Designing a minibinder against lysozyme

The binder covers a largely helical face of lysozyme, where exposed leucines, an isoleucine and a phenylalanine lie among acidic and basic side chains. Structures and binding changes all come from computer prediction, with nothing measured in the lab.

Target sequence: MDGNSVASGMTITAEKSSELLKEDLQWVEDAISSLVRVPLNQNQYDALCSLIFNIGKSAFAGSTVLRQLNLKNYQAAADAFLLWKKAGKDPDILLPRRRRERALFLS

Starting binder sequence: MEFEEFTFRLRSDDLPVMIRILQRMFQRLIRERASSSSSDDGTGYTTGLLDRVMALWFPALREYLRRRRAR

Predicted structure:
């Protein structure tokens, strides 16, 4: 599935997508830098990005995930990801995503 | 006409495009589930599709973050 010089030849789309993705992630990464006060490895950082991207900064700020994380209770923080599993009327639709995120966080 | 051959090809070099497409798919699937919340056979299919989208989206996001850090 390769396009010759796709990166350069898609300047209009790829550069715009890159800028839009940066904007989408700016508030996520800012939430981590402003709210998390303990060391994070790269796996933990990436897992938090995925969680915050989905639940939002306000929800993360009040979460058990953040509270346990800032107490250096990394296992409890990881388990608390699983609390964020509901969307709409489905009580568990996000649980597989949360499990992926928790697994990465603990790896 | 339309975009040259760009509309028919996606590559790993187009990481931001792929991440945004998969993100929109995930959000749409969640929204469709919420708007058609009558019970039915959709729960298993929607959960499976969401998982497959995440299986692509999450590694793509991680690679993007890795590249930004390595710069």
């Amino acid at each position: 599935m390769d396009g010759n010089s796709v990166a350069s030849g898609m300047t209009i789309t790829a550069e715009k997508s890159s800028e839009l993705l940066k904007e989408d992630l700016q508030w996520v990464e800012d939430a981590i830098s402003s709210l998390v006060r303990v060391p994070l490895n790269q796996n933990q950082y990436d897992a938090l990005c995925s969680l915050i991207f989905n639940i939002g900064k306000s929800a993360f700020a009040g979460s058990t995930v953040l509270r346990q994380l800032n107490l250096k209770n990394y296992q409890a923080a990881a388990d608390a990801f699983l609390l964020w599993k509901k969307a709409g009327k489905d009580p568990d639709i996000l649980l597989p995503r949360r499990r992926r995120e928790r697994a990465l966080f603990l790896s | 006409m339309e975009f040259e051959e760009f509309t028919f090809r996606l590559r790993s070099d187009d990481l931001p495009v792929m991440i945004r497409i998969l993100q929109r798919m995930f959000q749409r699937l969640i929204r469709e589930r919420a708007s058609s919340s009558s019970s039915d056979d959709g729960t298993g299919y929607t959960t499976g599709l969401l998982d497959r989208v995440m299986a692509l989206w999450f590694p793509a996001l991680r690679e993007y973050l890795r590249r930004r850090r390595a710069r």

The 71-residue binder meets this face mainly with its second and third helices. Mutations always refer to the binder. Each design is made from the running best, initially the starting sequence, and compared with it.

Q: Is M54N likely to make the binder stickier toward the target?

A: No, it is predicted to be far less sticky. Met54, in the binder's third helix, lies against target Arg97 and Arg100. Asparagine is shorter and polar, so it may cover their hydrocarbon stems poorly here, but the variant has no reliable pose to confirm this.

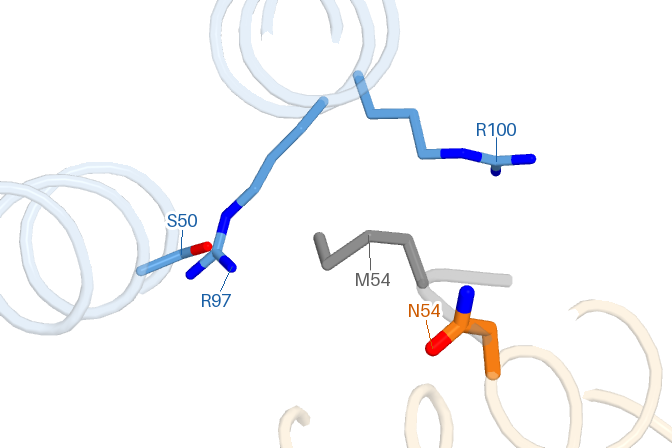
M54N laid onto the earlier pose near target Arg97 and Arg100, with the old side chain gray, the new one orange and target residues blue. Each close-up shows one of several predicted models, with close polar atoms joined by dashes; the text counts only contacts that most of the models share.

Q: What's the verdict on R33Y, M54N and W57F together?

A: Unfavourable, with much weaker predicted binding. Originally, binder Arg33 forms a salt bridge with target Asp90, and binder Trp57 rests on target Ser50 and Phe53. The variant cannot be placed with confidence. Since M54N alone does similar damage, the other mutations cannot be judged.

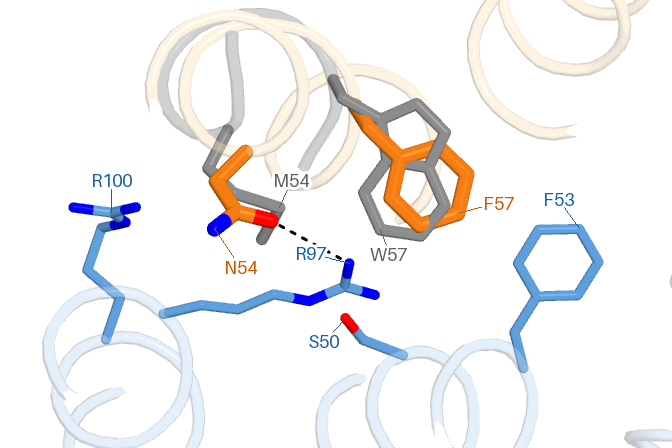
W57F and M54N with target Ser50, Phe53, Arg97 and Arg100.

Q: Can you tell me if F8A, S12D and F26Y compromise binding?

A: They don't; they are predicted to strengthen it, and this design becomes the running best. Binder positions 8 and 12 make no lasting target contact. In the second helix, Tyr26 adds a hydroxyl while keeping phenylalanine's contacts with target Leu94 and Arg97. These contacts don't explain the gain, and no single mutation can take credit.

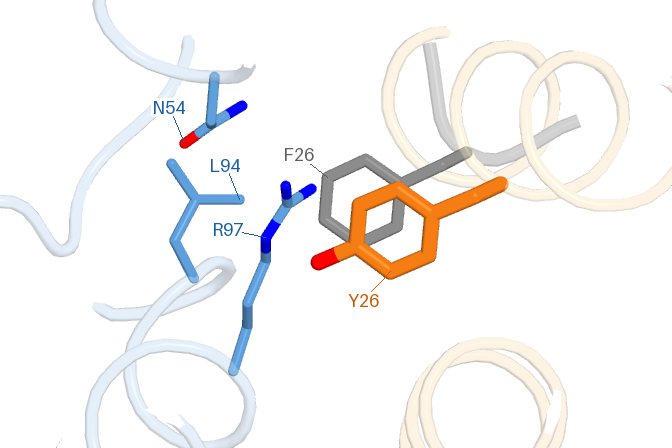
F26Y with target Asn54, Leu94 and Arg97.

Q: Would R20E, M54N and W57F be a step backward for this binder?

A: Yes, predicted binding worsens greatly. In the second helix, Glu20 replaces a salt bridge to target Asp24 with a like charge. Binder Asn54 still touches target Arg97, while the smaller Phe57 keeps target Phe53 and trades Ser50 for Arg97. Binder Asp51 also loses its salt bridge to target Arg100. Any of these changes could contribute.

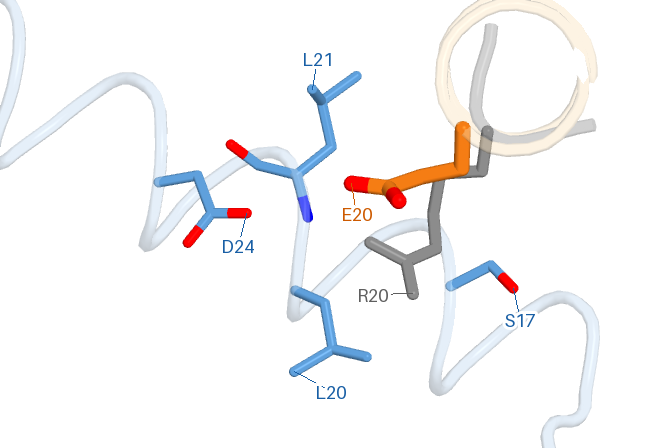
R20E with target Ser17, Leu20, Leu21 and Asp24.

Q: Is Q23G likely to make the binder stickier?

A: No, binding is likely about unchanged. Glycine removes the second-helix side chain that touches target Phe53, while binder Leu61 picks up target Ser50. The glutamine contact seems dispensable in this design.

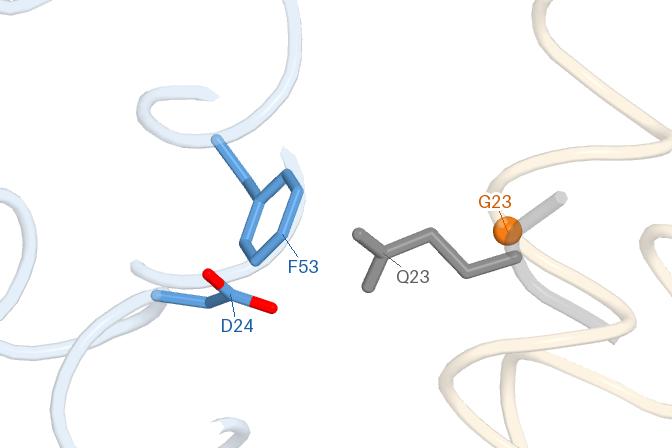
Q23G with target Asp24 and Phe53.

Q: What's the verdict on A34N?

A: Neutral, with similar predicted binding. Binder Ala34, in the second helix, only grazes a target loop, whereas asparagine hydrogen-bonds to the backbone of target Ala87 and Lys89. Binder Ile30 meanwhile loses target Leu94, which may offset the new bonds.

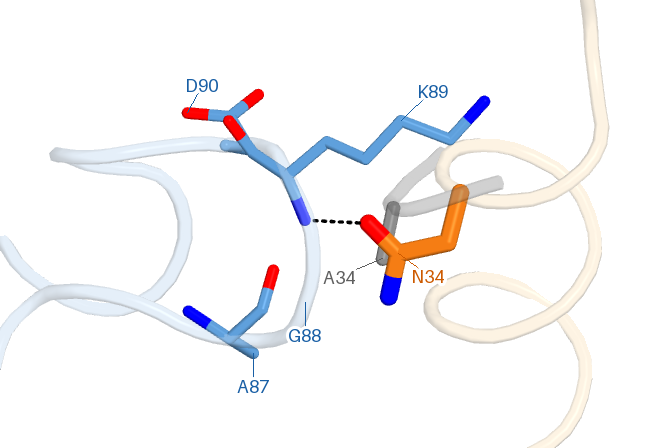
A34N with target Ala87, Gly88, Lys89 and Asp90.

Q: Do D13R, R20E, D51N and M54N compromise binding?

A: No, predicted binding strengthens, and all four enter the running best. Binder position 13 only brushes target Ala14, before and after, and Glu20 again puts a like charge beside target Asp24. Binder Asn51 gives up the salt bridge to target Arg100 and settles against Pro96, while binder Asn54 now hydrogen-bonds to target Arg97.

Unlike the earlier design containing both R20E and M54N, this one keeps Trp57 and adds D13R and D51N. The value of asparagine at binder position 54 evidently depends on the surrounding sequence, though the decisive difference is not isolated.

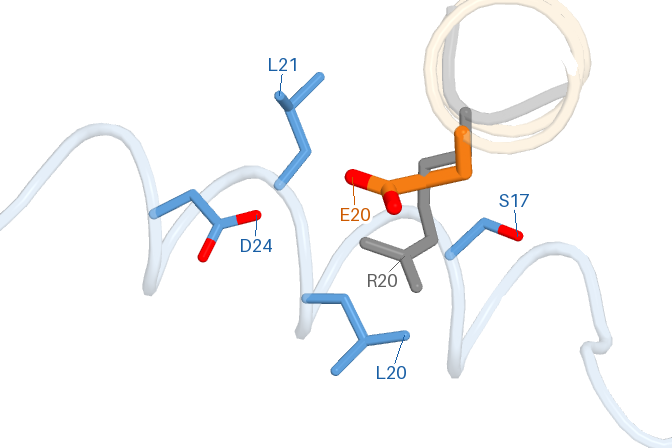
R20E with target Ser17, Leu21 and Asp24.

Q: Would I30L be a step backward?

A: No, in the prediction it is more like standing still. This second-helix isoleucine now only skims target Ala87, and leucine skims Ala87 and Ile93. Exchanging similar hydrophobic side chains probably matters little with so slight a contact.

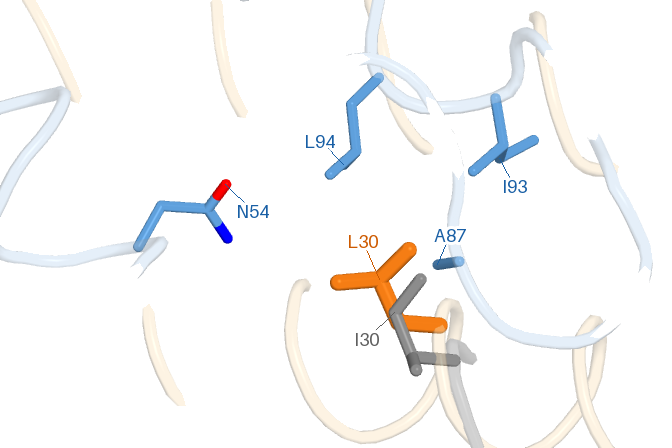
I30L with target Ala87, Ile93 and Leu94.

Q: Are E20K, Y26F, S39A and L65F likely to make the binder stickier?

A: No, likely far less sticky. Binder Lys20 restores a salt bridge to target Asp24, but Phe26 lacks the hydroxyl that by now bonds to the target's Asn54. Binder loop position 39 stays out of contact. In the third helix, the bulkier Phe65 leaves target Leu25 and Asp46 for Val28 and Glu29, keeping Cys49. The whole pose shifts, and the regained charge pair does not rescue it.

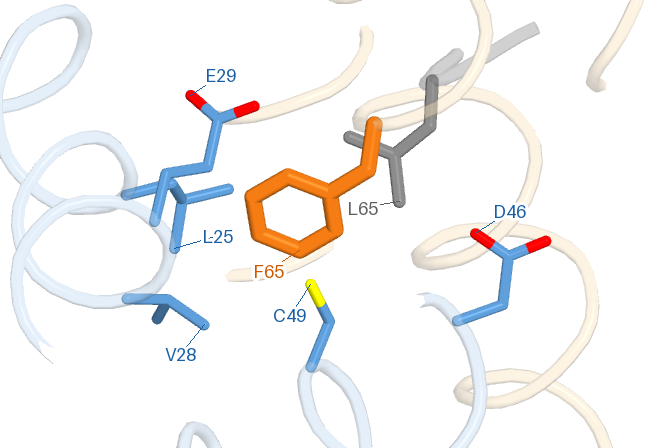
L65F with target Leu25, Val28, Glu29, Asp46 and Cys49.

Q: What's the verdict on Q23N?

A: Unfavourable, with weaker predicted binding. The shorter amide still touches target Phe53, so contacts don't explain the loss. Glycine was tolerated here in an earlier background, which argues against length alone as the cause.

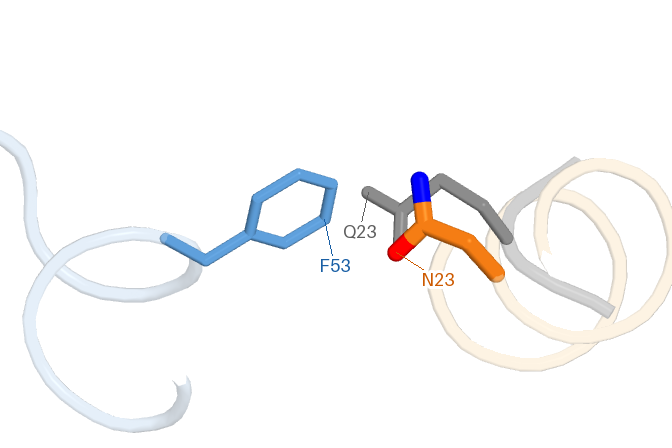
Q23N with target Phe53.

Q: Can you tell me if R13M, R24E, A55I and F58W compromise binding?

A: Yes, predicted binding is badly compromised, and no dependable pose emerges. Beforehand, binder positions 13, 24 and 55 have little or no target contact, while Phe58 in the third helix nestles among target Ser50, Arg100, Glu101 and Leu104. Tryptophan may be too large there, but the other mutations could equally be responsible.

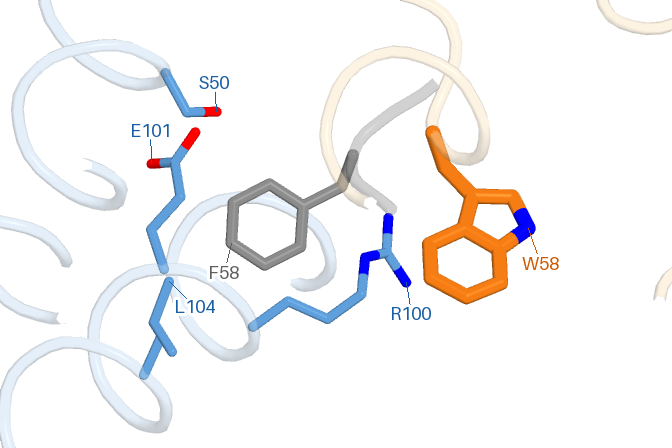
F58W laid onto the earlier pose among target Ser50, Arg100, Glu101 and Leu104.

Q: Would R62F be a step backward?

A: Yes, a long one by prediction. Arg62, in the binder's third helix, touches target Leu104, and phenylalanine adds Asp46 and Ser50. However, binder Phe58 loses target Leu104 and binder Leu65 loses target Cys49. The rigid ring may displace its neighbours, and it brings no positive charge to complement the aspartate.

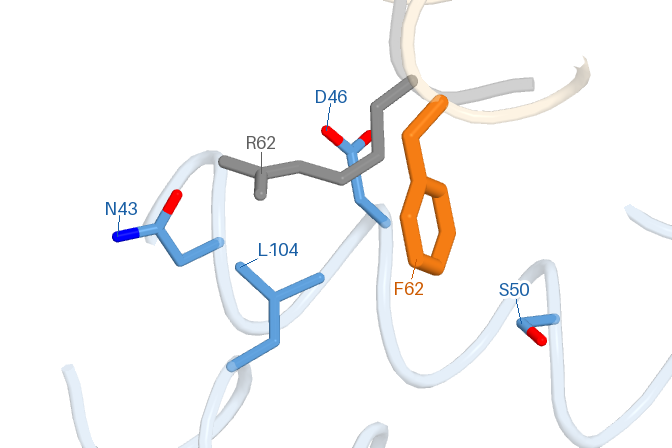
R62F with target Asp46, Ser50 and Leu104.

Q: Are P16H, R24K and R68N likely to make the binder stickier?

A: No, likely much less sticky. Pro16, early in the binder's second helix, sits against target Ser18 and Leu21, whereas histidine hardly reaches Leu21. Nearby binder Val17 and Ile19 lose their contacts too. Position 24 stays off the target, and binder Asn68 turns a salt bridge with target Glu29 into a hydrogen bond. Both ends of the interface change, so the cause is uncertain.

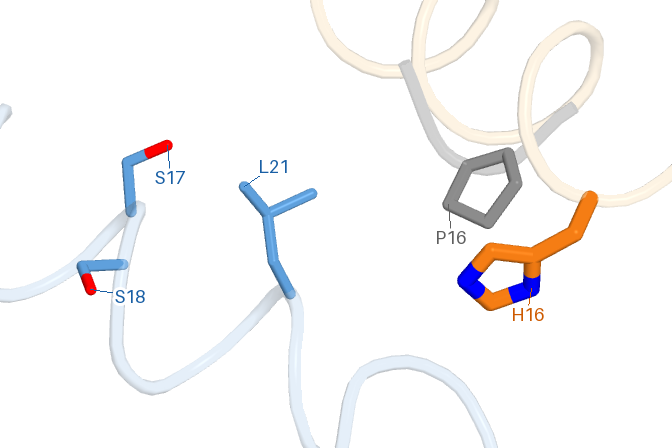
P16H with target Ser17, Ser18 and Leu21.

Q: What's the verdict on A55V?

A: Unfavourable, with far weaker predicted binding. Both residues only graze target Arg100, so contacts offer no explanation. Valine is branched near the backbone and suits helices less well than alanine, which might disturb the binder's third helix.

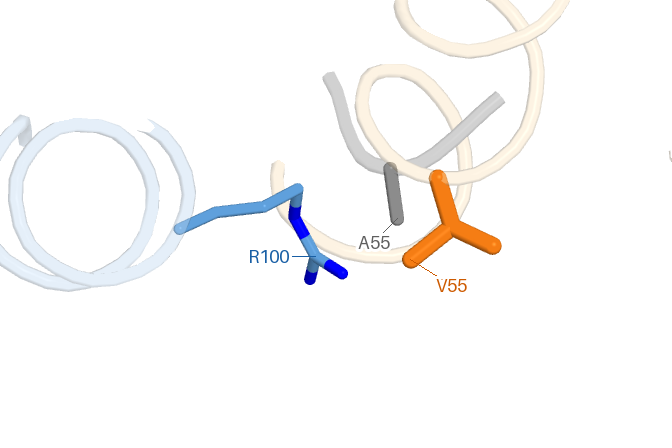
A55V with target Arg100.

Q: Does F3I compromise binding?

A: It doesn't; it is predicted to strengthen it, and joins the running best. Neither residue at this first-helix position makes steady contact with the target. The effect is presumably indirect, perhaps through the binder's own fold.

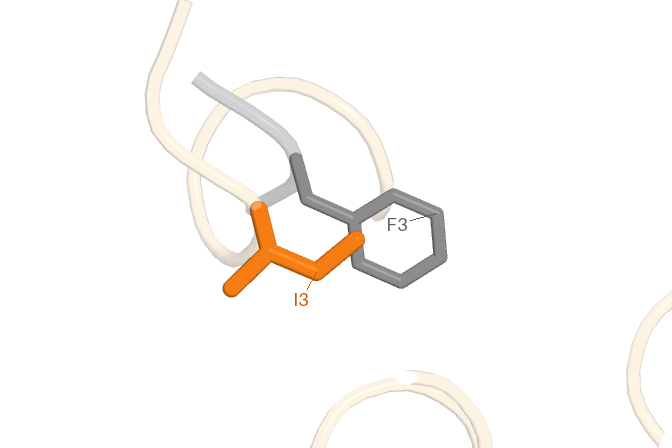
F3I, with no target residue close enough to be drawn.

Q: Would P16Q be a step backward?

A: Yes, modelled binding worsens sharply. Proline rests on target Ser17 and Ser18, while glutamine hydrogen-bonds to Ser18 and touches Leu21. Farther away, binder Tyr26 loses its hydrogen bond to target Asn54, and binder Asn54 loses its bond to target Arg97. Compact, rigid proline may help seat the binder so that those bonds can form.

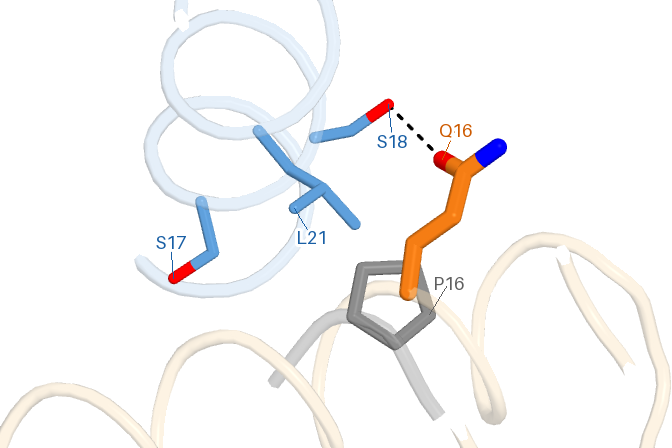
P16Q with target Ser17, Ser18 and Leu21.

Q: Is F58L likely to make the binder stickier?

A: No, likely about the same. Leucine loses target Ser50 but keeps Arg100, Glu101 and Leu104, and binder Trp57 now hydrogen-bonds to that serine. A smaller hydrophobic side chain apparently suffices.

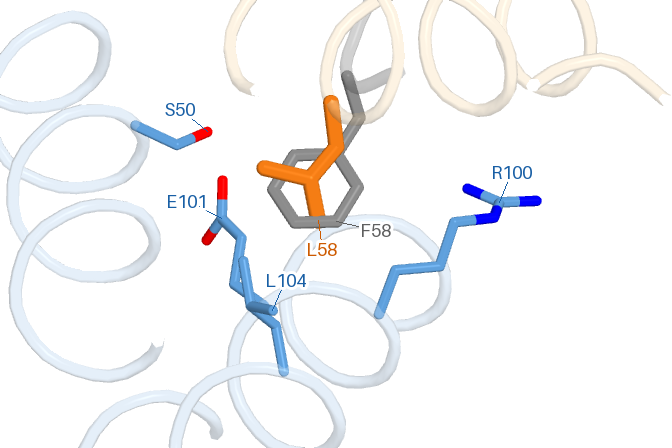
F58L with target Ser50, Arg100, Glu101 and Leu104.

Q: What's the verdict on R33Y, A34N and F58L together?

A: Neutral; predicted binding is about unchanged. Binder Tyr33 replaces the salt bridge to target Asp90 with a hydrogen bond and lies along Lys89, Asp90 and Ile93. Binder Asn34 bonds to the backbone of target Lys89, and Leu58 behaves as before. Extra bonds to this loop again bring no net gain.

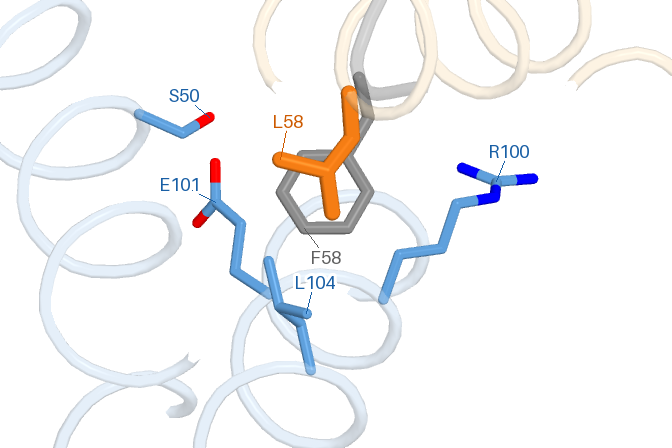
F58L with target Ser50, Arg100, Glu101 and Leu104.

The overall best design carries F3I, F8A, S12D, D13R, R20E, F26Y, D51N and M54N. It is predicted to bind far better than the start, with a confidently modelled interface.

Final binder sequence: MEIEEFTARLRDRDLPVMIEILQRMYQRLIRERASSSSSDDGTGYTTGLLNRVNALWFPALREYLRRRRAR

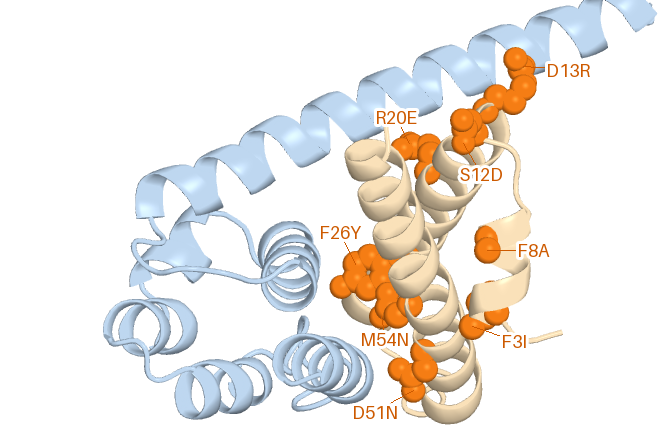
The final complex, with the target pale blue, the binder pale orange and side chains that differ from the start as orange spheres.

The predictions favor a hydrophobic stretch along the binder's third helix: Trp57 against target Phe53, phenylalanine or leucine at 58 against target Leu104, and Leu61, Tyr64 and Leu65 over target Leu25. Binder Arg68 and Arg69 complement target Glu29 and Asp46 at the edge. Binder Tyr26 bonds to target Asn54, and binder Asn51 and Asn54 meet target Pro96 and Arg97, though these residues arrive in groups and Asn54 fares poorly without its companions.

The predictions also favor keeping the binder's compact Pro16, small Ala55 and flexible Arg62, and avoiding asparagine at 23. Larger rings at 58 and 65 are suspect but never tested alone. A salt bridge to target Asp24 appears optional, as do extra bonds to the loop around target Lys89. Above all, the predictions advise against trusting a new contact that costs established ones elsewhere.